The target is the Bet v I/Major latex protein domain-containing protein from Ranunculales.

Target sequence: MKNQVVLFICLLFLVHTGESLKYTLIGELEVAASANDVWAFFASNDAPRMFVQLLPGVFDRIEILEGNGGVGSVLRVVYPAGSVPLTNLEKFVTIDNRRRLKEILQTEGGYLDLGVTYFMESFQIIRRGANSCTIKSMINYEVPDDLAANVSPLISIEGLINMAKVAAKYIIDNKNKASSVADM

Starting minibinder sequence: LSKLTVTIRPDNTGVTVTVTLEPDGTVTVTPSDPETTYTIKRGDKVVIVTIRKGDIEFEVKLDLDD

All structures and outcomes here came from computational prediction rather than measurement, so real binding may differ.

## Step 1: Ile8 to Ser

Mutating the binder's Ile8 to Ser was predicted to destabilize the complex severely. Ile8 sat in the binder's first strand, which paired with a target strand, and its side chain rested against the target's Leu25. With the small, polar serine there, no reliable binding arrangement emerged, suggesting a need for some hydrophobic bulk. Ile8 stayed.

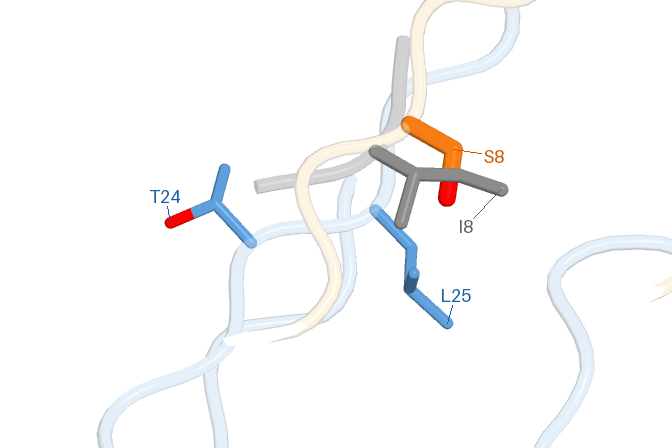
Ile8 to Ser near the target's Thr24 and Leu25, with the old side chain gray, the new one orange and target residues blue. Dashes in these pictures mark polar contacts in a single prediction; a bond that most other predictions lack is treated as absent in the text.

## Step 2: Lys61 to Arg

Lys61 to Arg, in the binder's sixth strand, ranked about level with the running best. Lysine had leaned on the target's Glu158 and hydrogen-bonded to it through the binder's backbone. Arginine still lay against Glu158, but formed a salt bridge in place of that bond, while the binder's Asn12 lost touch with the target's Lys22. Either positive residue seemed to suit this acidic neighbor, and lysine was retained.

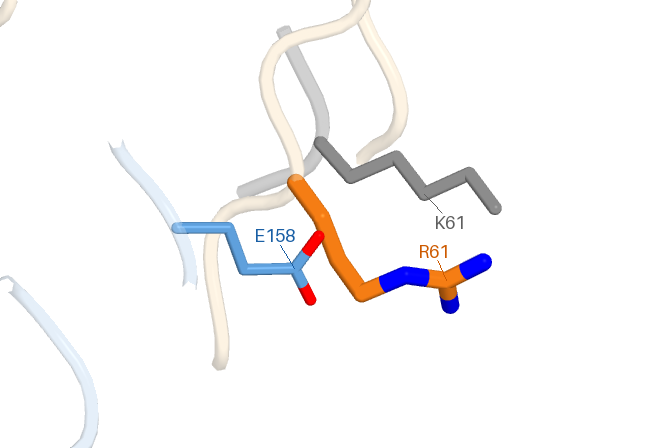
Lys61 to Arg beside the target's Glu158.

## Step 3: Glu59 to Ile

Replacing Glu59 with Ile, also in the sixth strand, was expected to enhance affinity greatly. Glutamate had made no lasting target contact, and isoleucine only grazed the target's Pro153 and Ser156. The binder's Glu57 gained a backbone hydrogen bond to the target's Ser152, but its Asp63 came near the like-charged Glu158, and side-chain contacts with the target's Thr24 and Leu25 were lost.

These contacts hardly explained so large a gain. Possibly the beta-branched isoleucine steadied the strand, or removing a charge helped at the rim of the interface. This design became the running best.

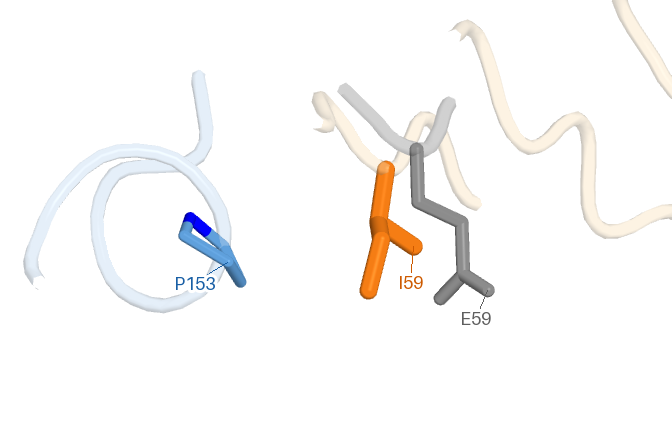
Glu59 to Ile near the target's Pro153.

## Step 4: Arg9 to Tyr

With Arg9 changed to Tyr, the design scored above the running best. Both residues made the first strand's backbone hydrogen bond to the target's Thr24, but tyrosine also lay against that threonine, a contact arginine had lost in the previous step. A flat ring may have covered the paired strands better than a flexible, charged chain. Tyr9 was carried forward alongside Ile59.

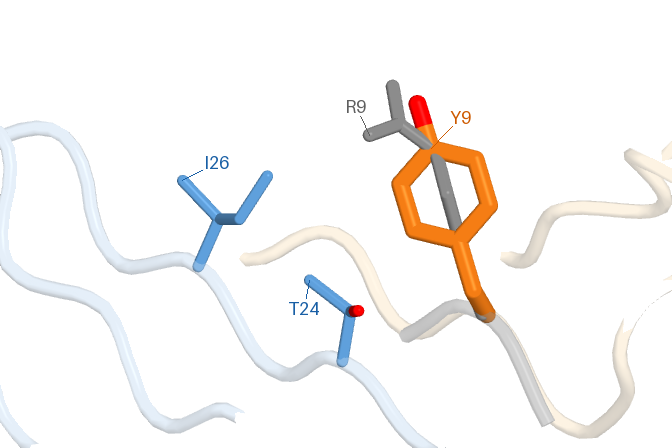
Arg9 to Tyr with the target's Thr24 and Ile26.

## Step 5: Phe58 to His

Swapping Phe58 for His left the predicted stability of the complex essentially unchanged. From the sixth strand, phenylalanine had nestled against the target's Tyr23 and Ser152. Histidine preserved both contacts, reached Leu25 and hydrogen-bonded to Tyr141. The binder's Ile8 and Ile56 also picked up the target's Leu25 and Tyr23, respectively. The cost of stripping water from a polar ring may have offset these additions, and Phe58 remained.

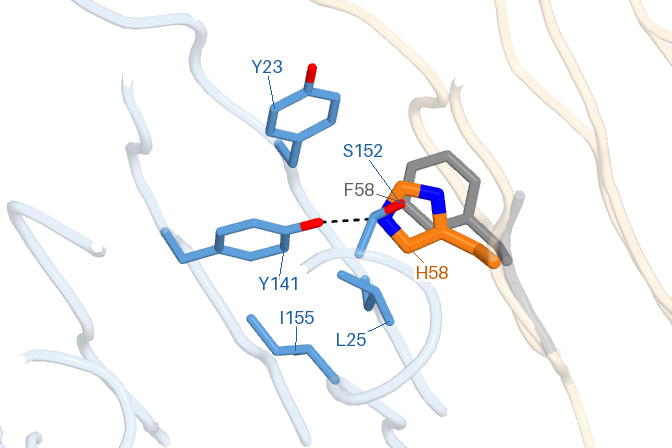
Phe58 to His among the target's Tyr23, Leu25, Tyr141, Ser152 and Ile155.

## Step 6: Val6 to Leu

The Val6 to Leu mutant ranked far lower than the running best. Valine, in the first strand, had fitted against Ile157 on a target helix. Leucine lost that contact and merely brushed the target's Ile26. New contacts from the binder's Phe58 to Leu25, and from its Asp63 backbone to Lys165, did not compensate. Since both side chains are hydrophobic, shape was the likely issue: leucine is longer and less inclined to form strands. The mutation was discarded.

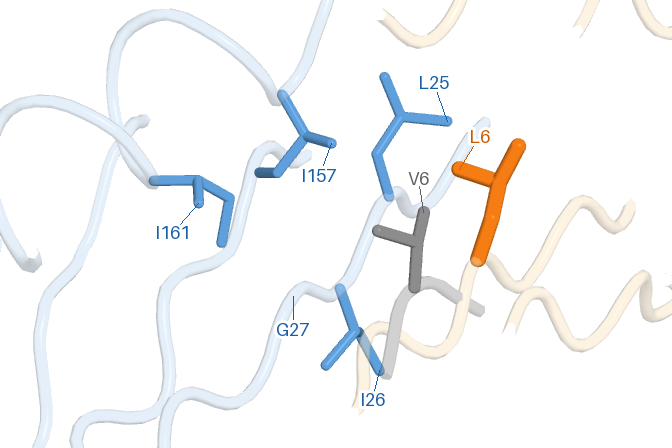
Val6 to Leu amid the target's Leu25, Ile26, Gly27, Ile157 and Ile161.

## Step 7: Ser2 to Pro

No real change in affinity was expected from Ser2 to Pro, in the binder's N-terminal loop. Serine had touched the target's Leu29 and hydrogen-bonded to the backbone of Glu30, whereas proline kept only the Leu29 contact. A bond so near the chain end probably contributed little. Serine stayed in place.

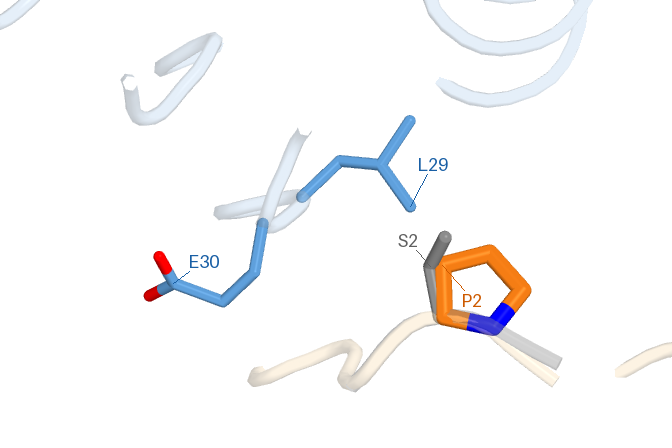
Ser2 to Pro next to the target's Leu29 and Glu30.

## Step 8: Lys3 to Ile

Changing the neighboring Lys3 to Ile was predicted to destabilize the complex substantially. Both residues lay against the target's Glu30 and paired with its backbone, and the only contact lost was between the binder's Ser2 and the target's Leu29. The contacts thus left the size of the drop unexplained. Lysine's positive charge may have complemented Glu30 even without a salt bridge, which isoleucine could not do. Lys3 was kept.

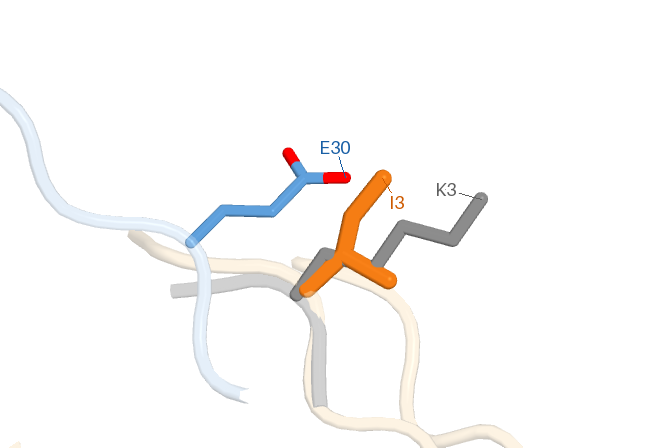
Lys3 to Ile beside the target's Glu30.

## Step 9: Pro10 to Asn

Pro10 to Asn, at the end of the first strand, ranked higher than the running best. Proline had by now only skimmed the target's Tyr23, while asparagine settled against it. The binder's Asp11 gained contact and backbone pairing with the target's Lys22, and its Ile8 regained Leu25, although its Ser2 slipped off Leu29.

Proline lacks a backbone NH and restricts the chain, so replacing it plausibly let the strand pairing extend further. Asn10 joined Tyr9 and Ile59 in the running best.

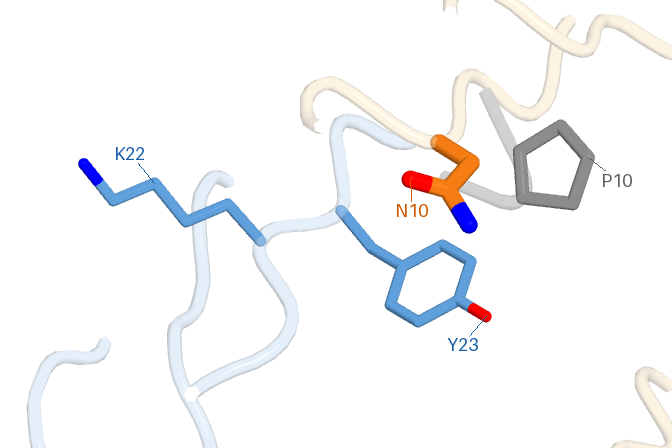
Pro10 to Asn with the target's Lys22 and Tyr23.

## Step 10: Phe58 to Arg

Putting Arg in place of Phe58 scored about even with the running best. The ring's close contacts with the target's Tyr23, Tyr141 and Ser152 gave way to hydrogen bonds with Tyr141 and the Ser152 backbone. The binder's Asp63 traded its proximity to Glu158 for a salt bridge with Lys165, while its Ile8 and Glu57 lost their links to Leu25 and Ser152. A long polar side chain could apparently substitute for the ring, but the mutation was not adopted.

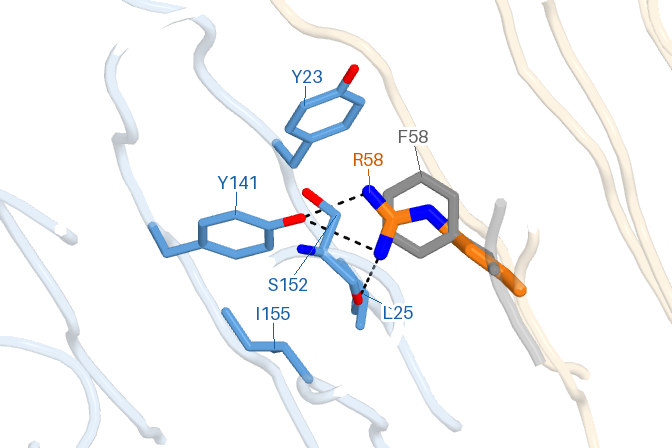
Phe58 to Arg among the target's Tyr23, Leu25, Tyr141, Ser152 and Ile155.

## Step 11: Ile8 to Val

Shortening Ile8 to Val neither stabilized nor destabilized the predicted complex appreciably. Valine gave up isoleucine's contact with the target's Leu25 and only grazed Thr24. Taken with the earlier serine result, this suggested that a branched, hydrophobic strand residue mattered more than reaching Leu25 itself. The running best kept Ile8.

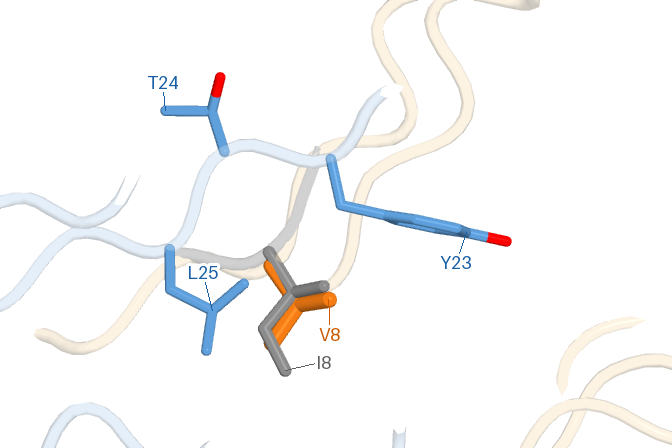
Ile8 to Val near the target's Tyr23, Thr24 and Leu25.

## Step 12: Phe58 to His

Tried again, now with Asn10 present, Phe58 to His ranked alongside the running best. Histidine retained the contacts with the target's Tyr23 and Ser152, added Leu25, and hydrogen-bonded to Tyr141 where phenylalanine had simply rested against it. The binder's Ile8 and Asn10 made new links to Tyr23, and its Ile56 reached Leu21. Extra contacts again brought no clear benefit, so phenylalanine stayed.

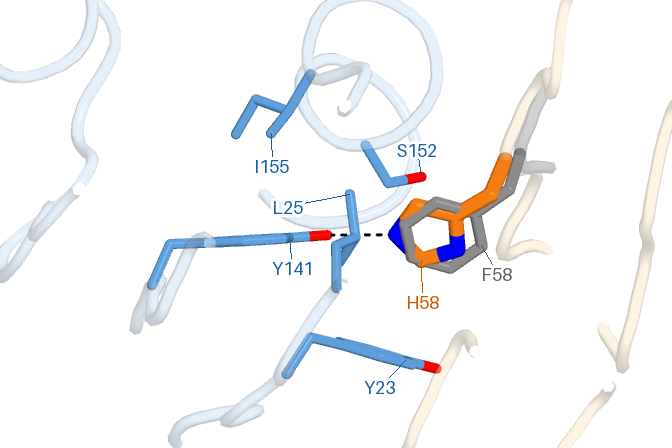
Phe58 to His with the target's Tyr23, Leu25, Tyr141, Ser152 and Ile155.

## Step 13: Asp11 to Glu

Asp11 to Glu, in the loop after the first strand, was expected to leave affinity much as it was. Glutamate preserved the contact and backbone pairing with the target's Lys22 and the hydrogen bond to Thr24. It lost aspartate's contact with the target's Tyr23, to which the binder's Asn10 now hydrogen-bonded. Either acid appeared adequate, and Asp11 remained.

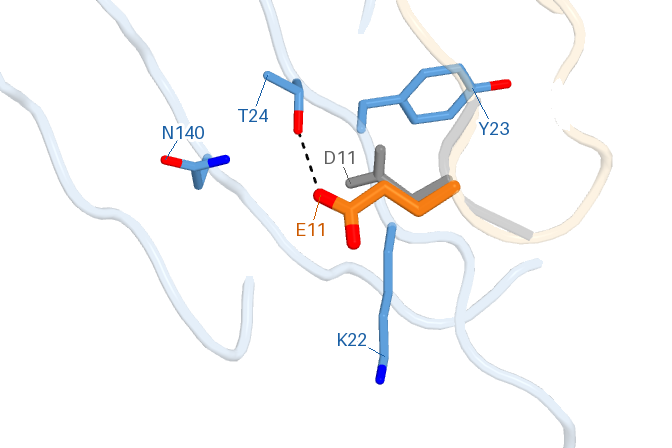
Asp11 to Glu near the target's Lys22, Tyr23, Thr24 and Asn140.

## Step 14: Glu57 to Ala

Trimming Glu57 to Ala made little difference to the ranking. This sixth-strand residue hydrogen-bonded to the target's Ser152 through its own backbone, and alanine did the same, so the acidic side chain was probably dispensable. The running best was unchanged.

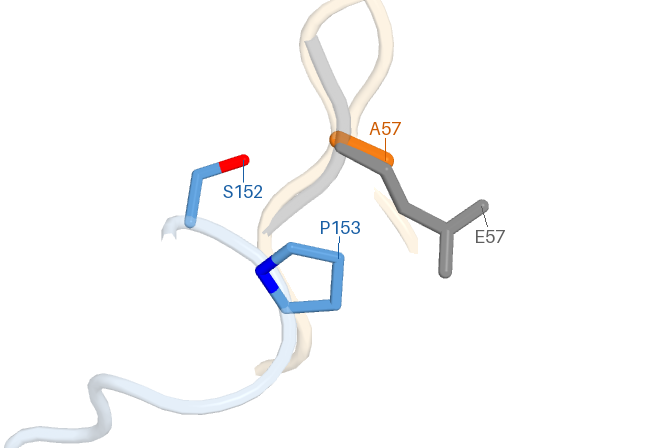
Glu57 to Ala beside the target's Ser152 and Pro153.

## Step 15: Ser2 to Ala

The Ser2 to Ala design scored neither clearly above nor below the running best. Serine's hydrogen bond to the backbone of the target's Glu30 disappeared, leaving alanine in faint contact with Leu29 and Glu30. As with proline, the bond seemed expendable. Alanine was not carried forward.

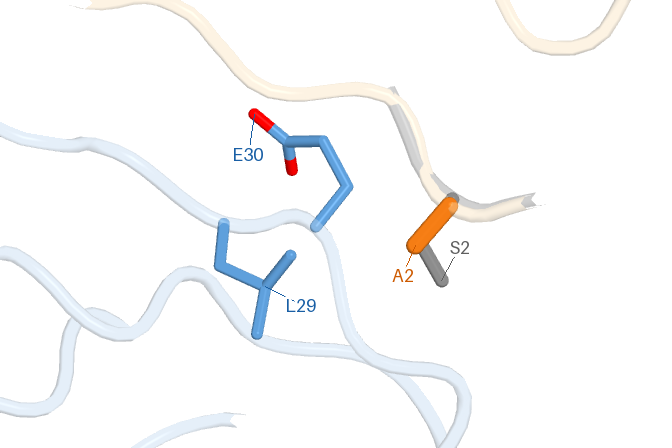
Ser2 to Ala next to the target's Leu29 and Glu30.

## Step 16: Phe58 to Ala

Cutting Phe58 back to Ala was expected to reduce affinity sharply. The ring's contacts with the target's Tyr23, Tyr141 and Ser152 vanished, and the binder shifted, leaving alanine just brushing the target's Phe8, Ile9 and Cys10. The binder's Val6 left Ile157, and its Ile56 left Ala148 and Ala149. New contacts with the target's Ile9, Phe13 and Ile26 did not make up for this.

Because histidine and arginine had been tolerated, this site likely needed a side chain large enough to reach across it, aromatic or not. Phe58 was retained.

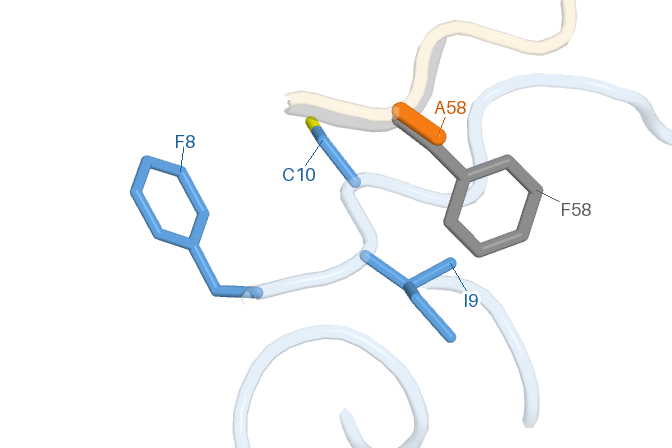
Phe58 to Ala with the target's Phe8, Ile9 and Cys10, showing the old binder laid onto the new pose.

## Step 17: Asp66 to Thr

At the binder's C-terminus, Asp66 to Thr ranked about the same as the running best. Aspartate had formed a salt bridge with the target's Lys165, whereas threonine made no persistent contact. An ion pair on a presumably mobile, water-exposed tail may have been worth little. Asp66 stayed.

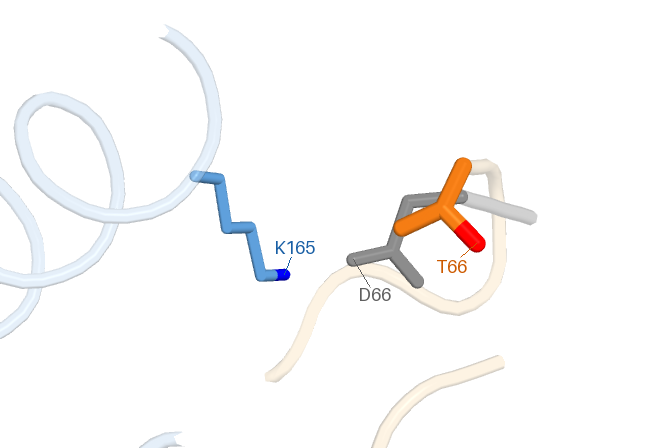
Asp66 to Thr near the target's Lys165.

## The overall best design

The best design came from step 9 and combined Glu59 to Ile, Arg9 to Tyr and Pro10 to Asn. It ranked far higher than the starting design, and its interface was predicted with confidence.

Final sequence: LSKLTVTIYNDNTGVTVTVTLEPDGTVTVTPSDPETTYTIKRGDKVVIVTIRKGDIEFIVKLDLDD

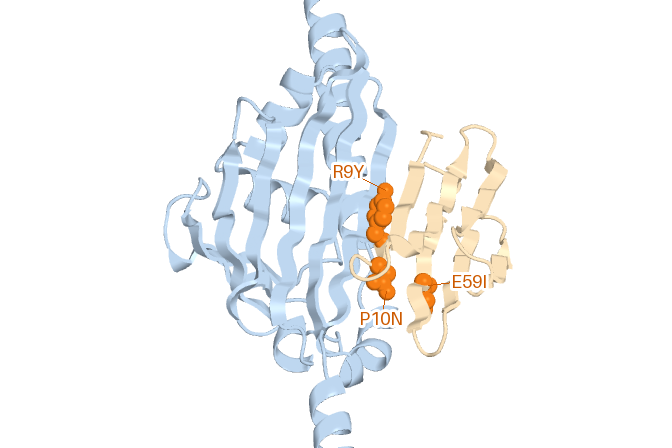
The whole final complex, with the target pale blue, the binder pale orange and side chains that differ from the start as orange spheres.

## What this target wants from a binder

The predictions favored a binder strand running along the target from Glu30 to Lys22, paired through the backbone at binder positions 3, 5, 7, 9 and 11. Between these, the binder's Leu4 met the target's Leu29 and Ile161, Val6 met Ile157, and Ile8 met Leu25. Position 6 preferred compact valine to leucine, while position 8 accepted isoleucine or valine. Lysine suited position 3 beside the target's Glu30, tyrosine suited position 9 over Thr24, and asparagine did better than proline at position 10.

In the binder's sixth strand, the predictions favored a large side chain at position 58, facing the target's Tyr23, Tyr141 and Ser152, with phenylalanine, histidine and arginine all serving. Next to it, Ile56 covered the target's Ala148 and Ala149, and isoleucine was strongly preferred to glutamate at position 59. Lysine or arginine fitted position 61 opposite the target's Glu158. Positions 2, 57 and 66 tolerated the changes tried.

The choices to avoid, going by the predictions, were isoleucine at binder position 3, leucine at 6, serine at 8 and alanine at 58. Hydrogen bonds and salt bridges at the chain ends appeared to matter much less than extended strand pairing and well-fitted side chains at the center.